A binder at this helical site on a bacterial chemotaxis protein had to cover a nonpolar patch of leucine and alanine while accommodating the acidic side chains and the arginine around it. All structures and binding effects described here were computed, and none was measured.

Target sequence: MVTEHRNELNERIDKIEAAYEYMLAYAAQGIESSVGTTQGQEVTAFLHDIETALDGLAGVVTAVAEAKNAEVVDTYRSFIDALETDALKTLGAVRLVLAQGSISSLLIDNLNASIHLRALLTDLFVFDEALK

Starting nanobody (VHH): QVQLQESGGGLVQAGGSLKLSCTASGLTSGTVFMGWFRQIARKKREFVASITIKYDEINYLDSVKGRFIISRDDAKNTLYLQMNSLKPEDTAVYYCAAIDRFSPSPADEDSGYWGQGTQVTVSS

A model of the two together, with the target as the first chain:
């Protein structure tokens, strides 16, 4: 059903957006070391939320497109492929950050500024608006 | 364009309270973060408290947690900072900030939108 696939997409977008908003607040706090801090536990949890939301995201986007209008889904293929690439690049950056022994505000600030995360967010917003 | 105006600063005795307000105009759907920072002369602005707009995630500087309360009133486009149990160490110029989704670093004084600041002075 269109509603079921749309709800799954909305849930994934919400996870990514919530994590991004928290990461902006984390970057603002001037934290030099996350080790042993509540803030470090929270940013790590949000980064894992991004990982979860990115898993199979292109498939969810495809299912929404098919449910909306299956006969035009091939028209969207190039965009969906671009979104998948941006999701993979974002996942790589998130995993690089998660692999560190400490996650500073500066590291998160650099992740927030990365072209990969910004491209992914823009892809999702364009798709969501276009297929209303 | 985004404009922020702080008010409510002043002189207060240690242990006292103040409530700061930040009236915002021109905020867009791209605004994702609002917060309070403070600055002592010749130092970088220090994060105090923030609230994210869509998901209402609240964060505090450790040294003010339990004493300061950030809140906002969407109908009035106003951000508040209730400051209780004030200490001389809290003396600073307090700034309201707003950050768009794709702004540069929110900790950078040269990025985002900032008000003019309001002085808070806590005497011993």
């Amino acid at each position: 059903m269109v509603t079921e696939h749309r709800n799954e997409l909305n849930e994934r977008i919400d996870k990514i957006e919530a994590a991004y908003e928290y990461m902006l607040a984390y970057a603002a706090q001037g934290i030099e070391s996350s080790v042993g801090t509540t803030q470090g536990q929270e940013v790590t949890a949000f980064l894992h939320d991004i990982e979860t939301a990115l898993d199979g995201l292109a498939g969810v986007v495809t299912a929404v497109a098919e449910a909306k209008n299956a006969e035009v889904v091939d028209t969207y293929r190039s965009f969906i492929d671009a979104l998948e690439t941006d999701a993979l690049k974002t996942l790589g950056a998130v995993r690089l950050v998660l692999a560190q022994g400490s996650i500073s505000s500066l590291l998160i600030d650099n992740l927030n500024a990365s072209i990969h995360l910004r491209a992914l967010l823009t892809d999702l917003f364009v798709f969501d608006e276009a297929l209303k | 364009q985004v404009q922020l105006q702080e008010s409510g600063g002043g002189l207060v005795q240690a242990g006292g309270s103040l409530k700061l307000s930040c009236t915002a105009s021109g905020l867009t759907s791209g605004t994702v973060f609002m917060g309070w920072f403070r600055q002592i002369a010749r130092k970088k602005r220090e994060f105090v408290a923030s609230i994210t707009i869509k998901y209402d995630e609240i964060n505090y500087l450790d040294s003010v947690k339990g004493r300061f309360i950030i809140s906002r009133d969407d109908a009035k486009n106003t951000l508040y900072l209730q400051m209780n149990s004030l200490k001389p160490e809290d003396t600073a110029v307090y700034y309201c900030a707003a950050i768009d989704r794709f702004s540069p670093s929110p900790a950078d004084e040269d990025s985002g939108y900032w008000g003019q600041g309001t002085q808070v002075t806590v005497s011993s």

Numbering is sequential along each chain, with no antibody scheme. At the start, nanobody V32, F33, F37, F47 and P106 covered the target patch formed by L24, A25, A27 and A28. CDR2 faced target D14, E17 and E21, while CDR3 reached target Y20, D109, R118, L121 and F125.

## Mutant 1: positions 52, 59 and 102

With T52->N, N59->D and F102->M, the nanobody was predicted to bind much more weakly than the starting design. T52 had hydrogen-bonded to target E21, and F102 had rested against target R118 and L121. The mutant could not be placed reliably, so its contacts offered no explanation.

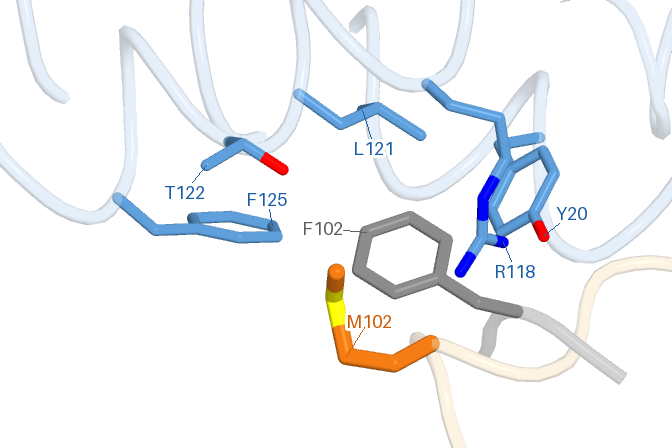
F102->M near target R118, L121 and F125, with the old side chain gray, the new one orange and target residues blue. In every panel, a dashed line is a polar contact in that particular model; the text counts only contacts that most of the models share.

## Mutant 2: positions 59, 102 and 106

Combining N59->D, F102->L and P106->E was predicted to impair binding. D59 gained hydrogen bonds to target Y22 and Q29, but L102 only grazed target R118, and E106 lost the proline's contacts with target L24, A27 and A28. The lost packing may have outweighed the polar gains.

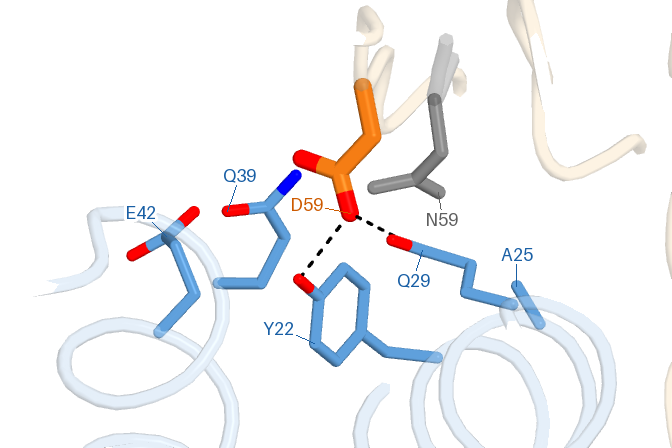
N59->D beside target Y22, Q29 and E42.

## Mutant 3: position 103

The S103->N mutant was predicted to bind more weakly. The backbone hydrogen bond from this position to target R118 disappeared, and neighbouring R101 and F102 lost packing, although nanobody P104 gained some. The larger side chain probably shifted the CDR3 loop.

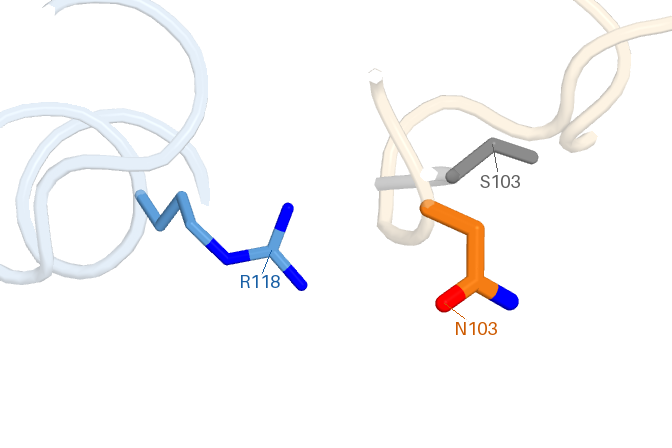
S103->N next to target R118.

## Mutant 4: positions 53, 55 and 107

Together, I53->L, Y55->F and A107->G were predicted to improve binding, and this mutant became the current lead. Lacking the hydroxyl, F55 gave up hydrogen bonds to target D14 and E17 but still lay against them and against target A18 and E21. Positions 53 and 107 stayed peripheral. The hydroxyl appeared dispensable, but the contacts did not reveal which substitution helped.

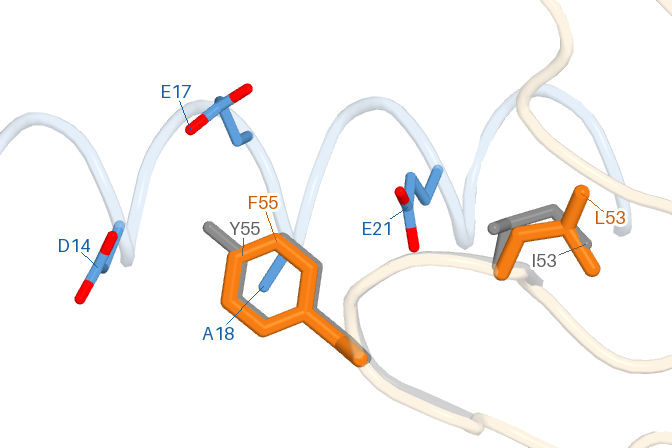
Y55->F and I53->L with target D14, E17, A18 and E21.

## Mutant 5: position 50

S50->Y was predicted to impair binding severely relative to the current lead. The serine had only brushed target A25, and the mutant yielded no trustworthy complex. There may have been no room for a ring.

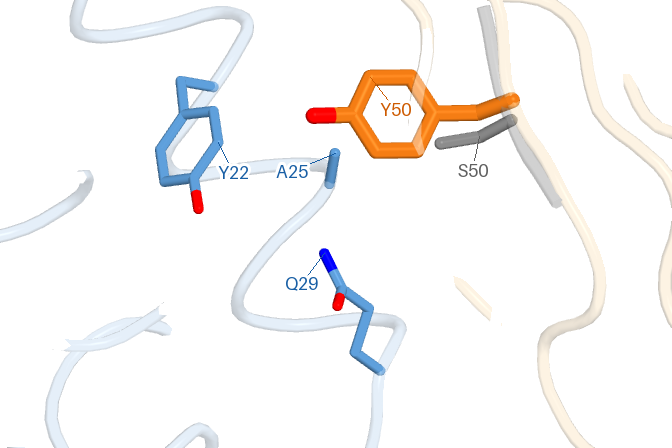
S50->Y near target Y22, A25 and Q29.

## Mutant 6: position 101

After R101->W, the nanobody was predicted to bind far more weakly. The arginine had lain against target Y20 and F125, with a backbone hydrogen bond to Y20. Tryptophan abandoned Y20 for new contacts with target E17, R118 and L121, while nanobody F55 and F102 each lost a packing partner. The bulky indole seemed to disturb the surrounding fit.

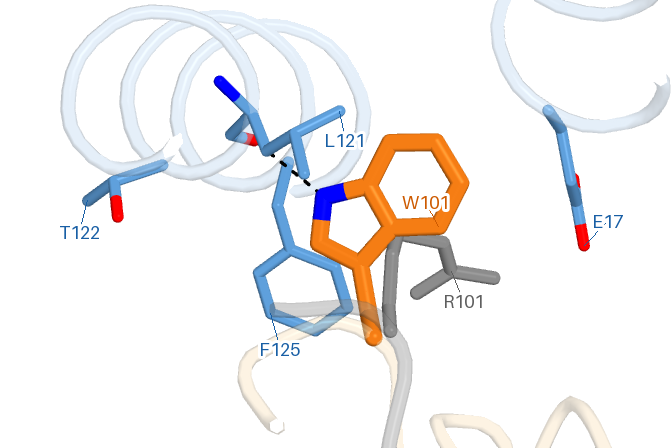
R101->W among target E17, L121 and F125, with the old binder laid onto the new pose.

## Mutant 7: positions 52, 53 and 105

The mutant carrying T52->Q, L53->R and S105->K was predicted to bind much more weakly. In the current lead, T52 and S105 had hydrogen-bonded to target E21 and D109, respectively. Adding positive charge near these acids brought no overall benefit, and without a dependable model the cause remained open.

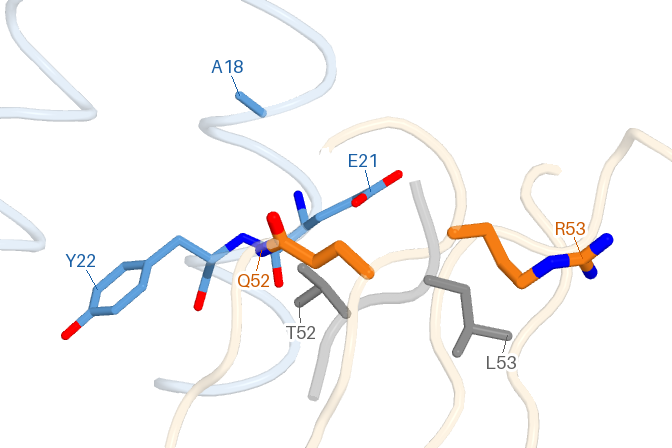
T52->Q and L53->R near target A18, E21 and Y22.

## Mutant 8: position 59

The substitution N59->L was predicted to impair binding. Leucine kept the contact with target Y22 and added A25 and Q29, but nanobody E57 left Y22 and traded its closeness to target E42 for closeness to E21. That shift, or the loss of a polar group, may have cancelled the extra packing.

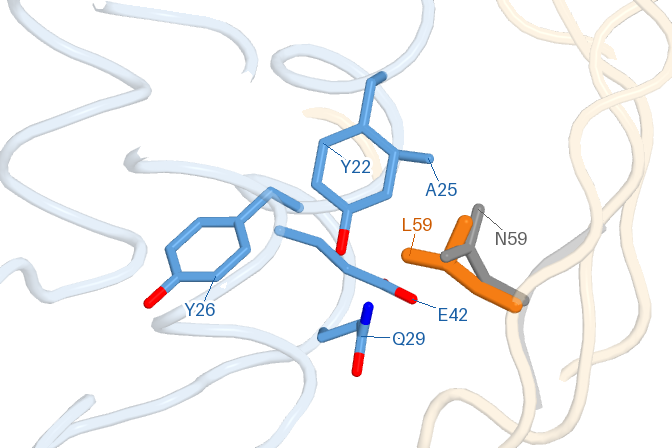
N59->L with target Y22, A25 and Q29.

## Mutant 9: position 106

With P106->Y, the design was predicted to bind more weakly. Proline had touched target L24, A27 and A28, whereas tyrosine retained only A28. As with glutamate earlier, a longer side chain apparently fitted this patch less well than the compact ring.

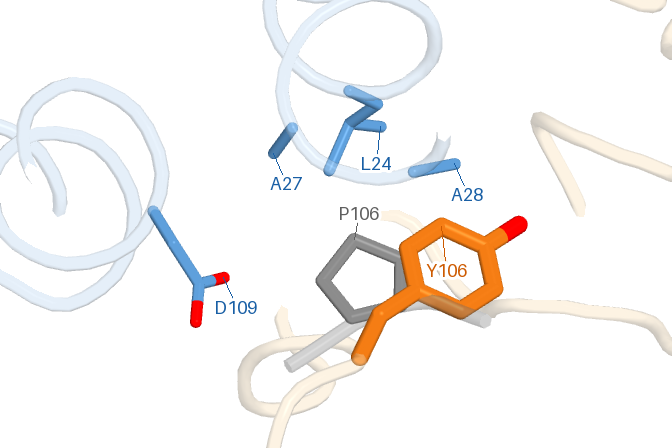
P106->Y beside target L24, A27 and A28.

## Mutant 10: position 105

S105->R was predicted to leave binding about the same and was not kept. Arginine preserved the backbone hydrogen bond to target D109 but lost the side-chain one and formed no salt bridge. The serine hydroxyl therefore seemed nonessential.

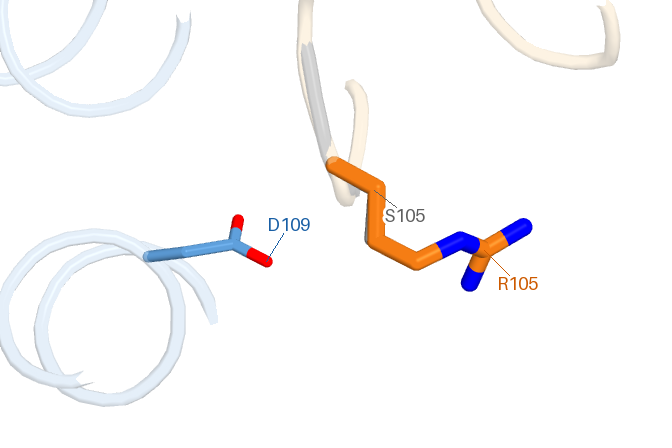
S105->R next to target D109.

## Mutant 11: positions 52, 54 and 55

The set T52->K, K54->R and F55->M was predicted to impair binding greatly. All three original residues had engaged target E21, and K54 had also formed a salt bridge with target E17. No credible arrangement emerged for the mutant, and the loss could not be assigned to one substitution.

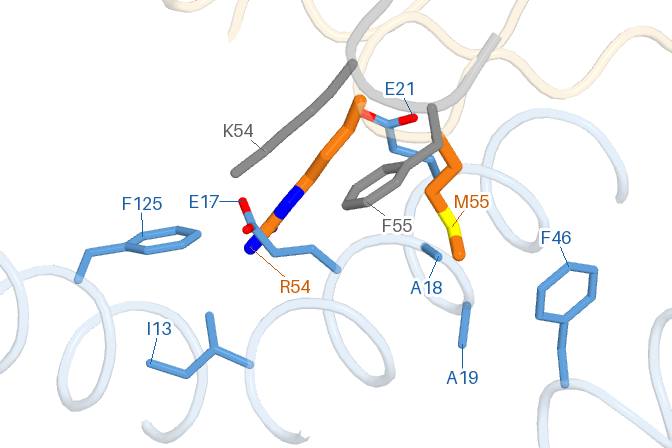
K54->R and F55->M near target E17, A18 and E21, with the mutant laid onto the earlier design's pose.

## Mutant 12: position 57

The E57->H mutant was predicted to bind more tightly and became the current lead. Glutamate had touched target Y22 while sitting near target E42, another negative charge. Histidine leaned on target F46 instead, and nanobody N59 gained contact with target Q29. Relief of charge repulsion was a likely reason.

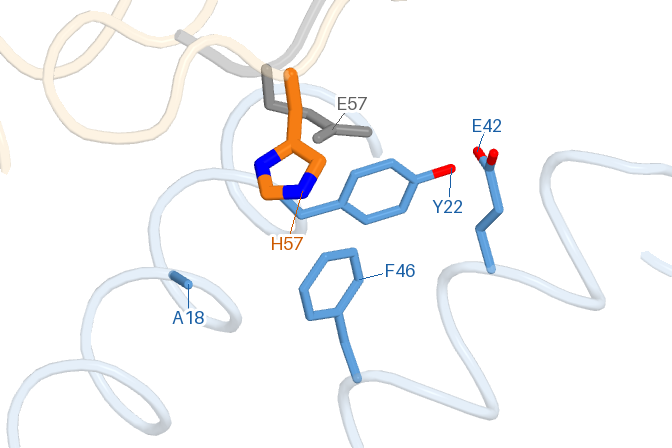
E57->H among target Y22, E42 and F46.

## Mutant 13: positions 52, 54 and 101

Introducing T52->N, K54->R and R101->L was predicted to impair binding sharply. The nanobody adopted a different orientation: N52 hydrogen-bonded to target E17 rather than E21, R54 paired with target E17 and D128, and L101 lost target Y20. The new contacts apparently could not replace the old anchors.

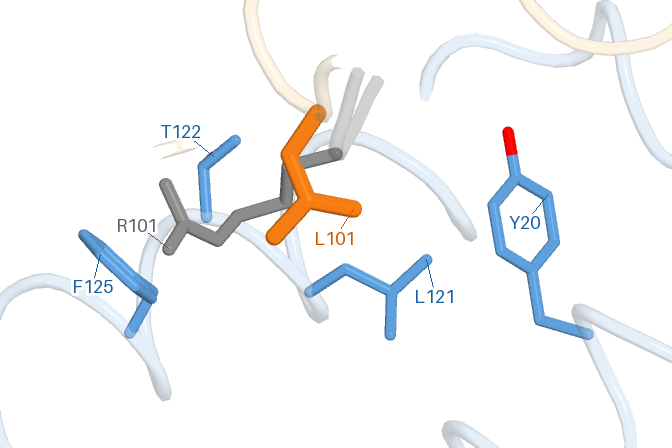
R101->L near target Y20, L121 and F125, with the old binder laid onto the new pose.

## Mutant 14: position 33

F33->W gave a nanobody that was predicted to bind more weakly. The larger ring reached target A28 as well as L24 and A25, but nanobody V32 lost its hold on L24, and S105 lost its backbone hydrogen bond to target D109. The added bulk may have pushed other contacts apart.

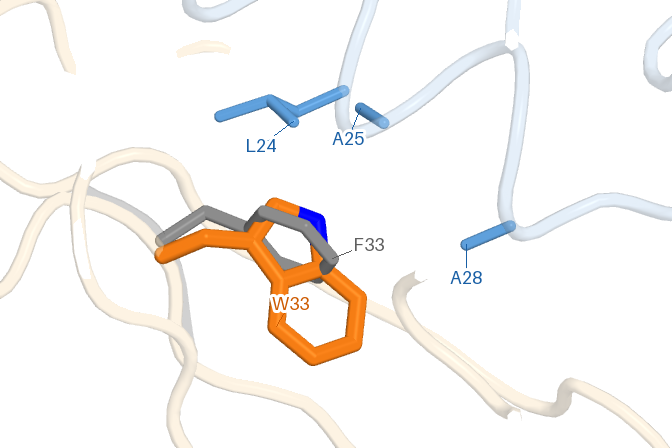
F33->W with target L24, A25 and A28.

## Mutant 15: positions 54, 55 and 103

With K54->R, F55->L and S103->N, the mutant was predicted to bind far more weakly. K54 had by then formed salt bridges with target D14 and E17, and R54 kept only the former. L55 retained just target A18 from the phenylalanine's broad footprint, while position 103 stayed marginal. Reduced coverage of the acidic helix plausibly contributed, although S103->N had also been unfavorable alone.

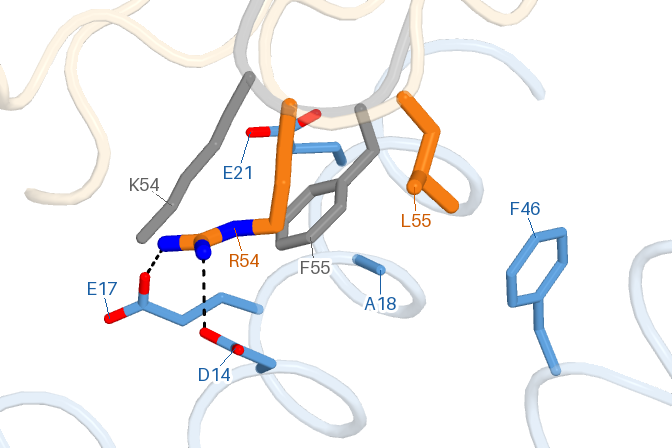
K54->R and F55->L beside target D14, E17, A18 and E21.

## Mutant 16: position 53

L53->T was predicted to make little difference to binding, so leucine stayed. Both side chains only skimmed target E21, consistent with a minor role at the interface.

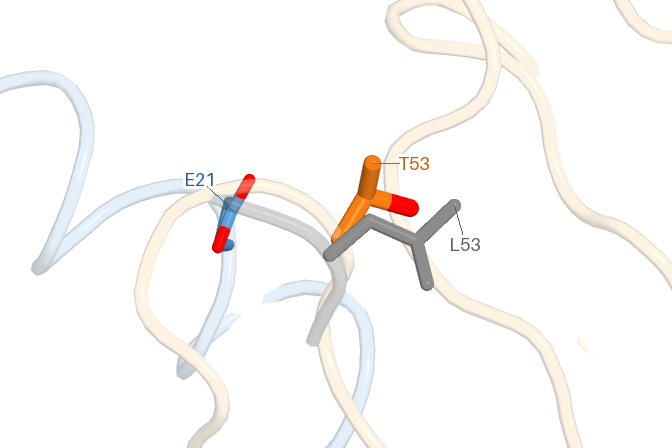
L53->T near target E21.

## Mutant 17: position 100

D100->L was predicted to improve binding and was kept. Neither residue made much contact with target L24, but nanobody I99 now settled against it. The backbone hydrogen bond to target Y20 passed from R101 to F102, which gave up its own to target R118. The benefit was probably indirect, through an adjustment of CDR3.

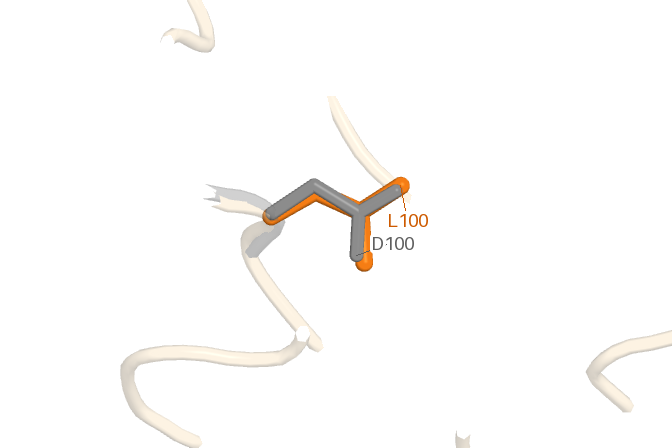
D100->L, with no target residue close enough to be drawn.

## The best design and what the target favored

Mutant 17 was the best overall, carrying I53->L, Y55->F, E57->H, D100->L and A107->G. It was predicted to bind much more tightly than the starting design, with a confidently modelled interface.

Final sequence: QVQLQESGGGLVQAGGSLKLSCTASGLTSGTVFMGWFRQIARKKREFVASITLKFDHINYLDSVKGRFIISRDDAKNTLYLQMNSLKPEDTAVYYCAAILRFSPSPGDEDSGYWGQGTQVTVSS

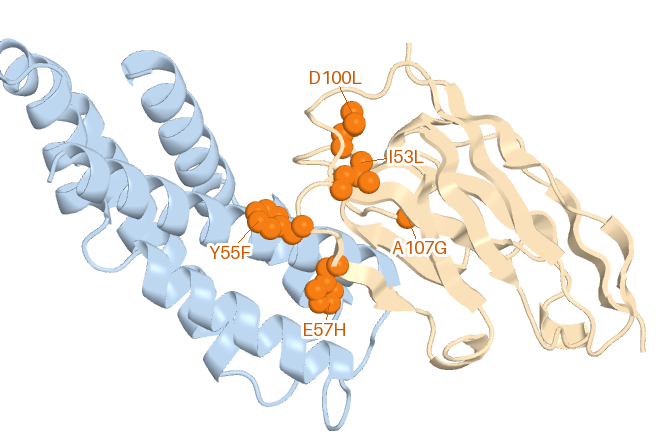
The whole final complex, with the target pale blue, the binder pale orange and side chains that differ from the start as orange spheres.

The predictions favored snug nonpolar cover of target L24, A25, A27 and A28 by nanobody V32, F33, F37, F47, I99 and P106. Along the acidic helix, they favored a small hydrogen-bonding T52 at target E21, a positive K54 at target E17 and an aromatic ring at position 55, although these positions were changed only in combinations. In CDR3, they favored the long R101 side chain on target Y20 and F125, the F102 ring on target R118 and L121, and a backbone contact from position 105 to target D109.

Histidine at 57 and leucine at 100 were preferred to the original acids. The predictions argued against leucine at 59 and against extra bulk at nanobody positions 33, 50, 101, 103 and 106, even where a larger side chain made new contacts.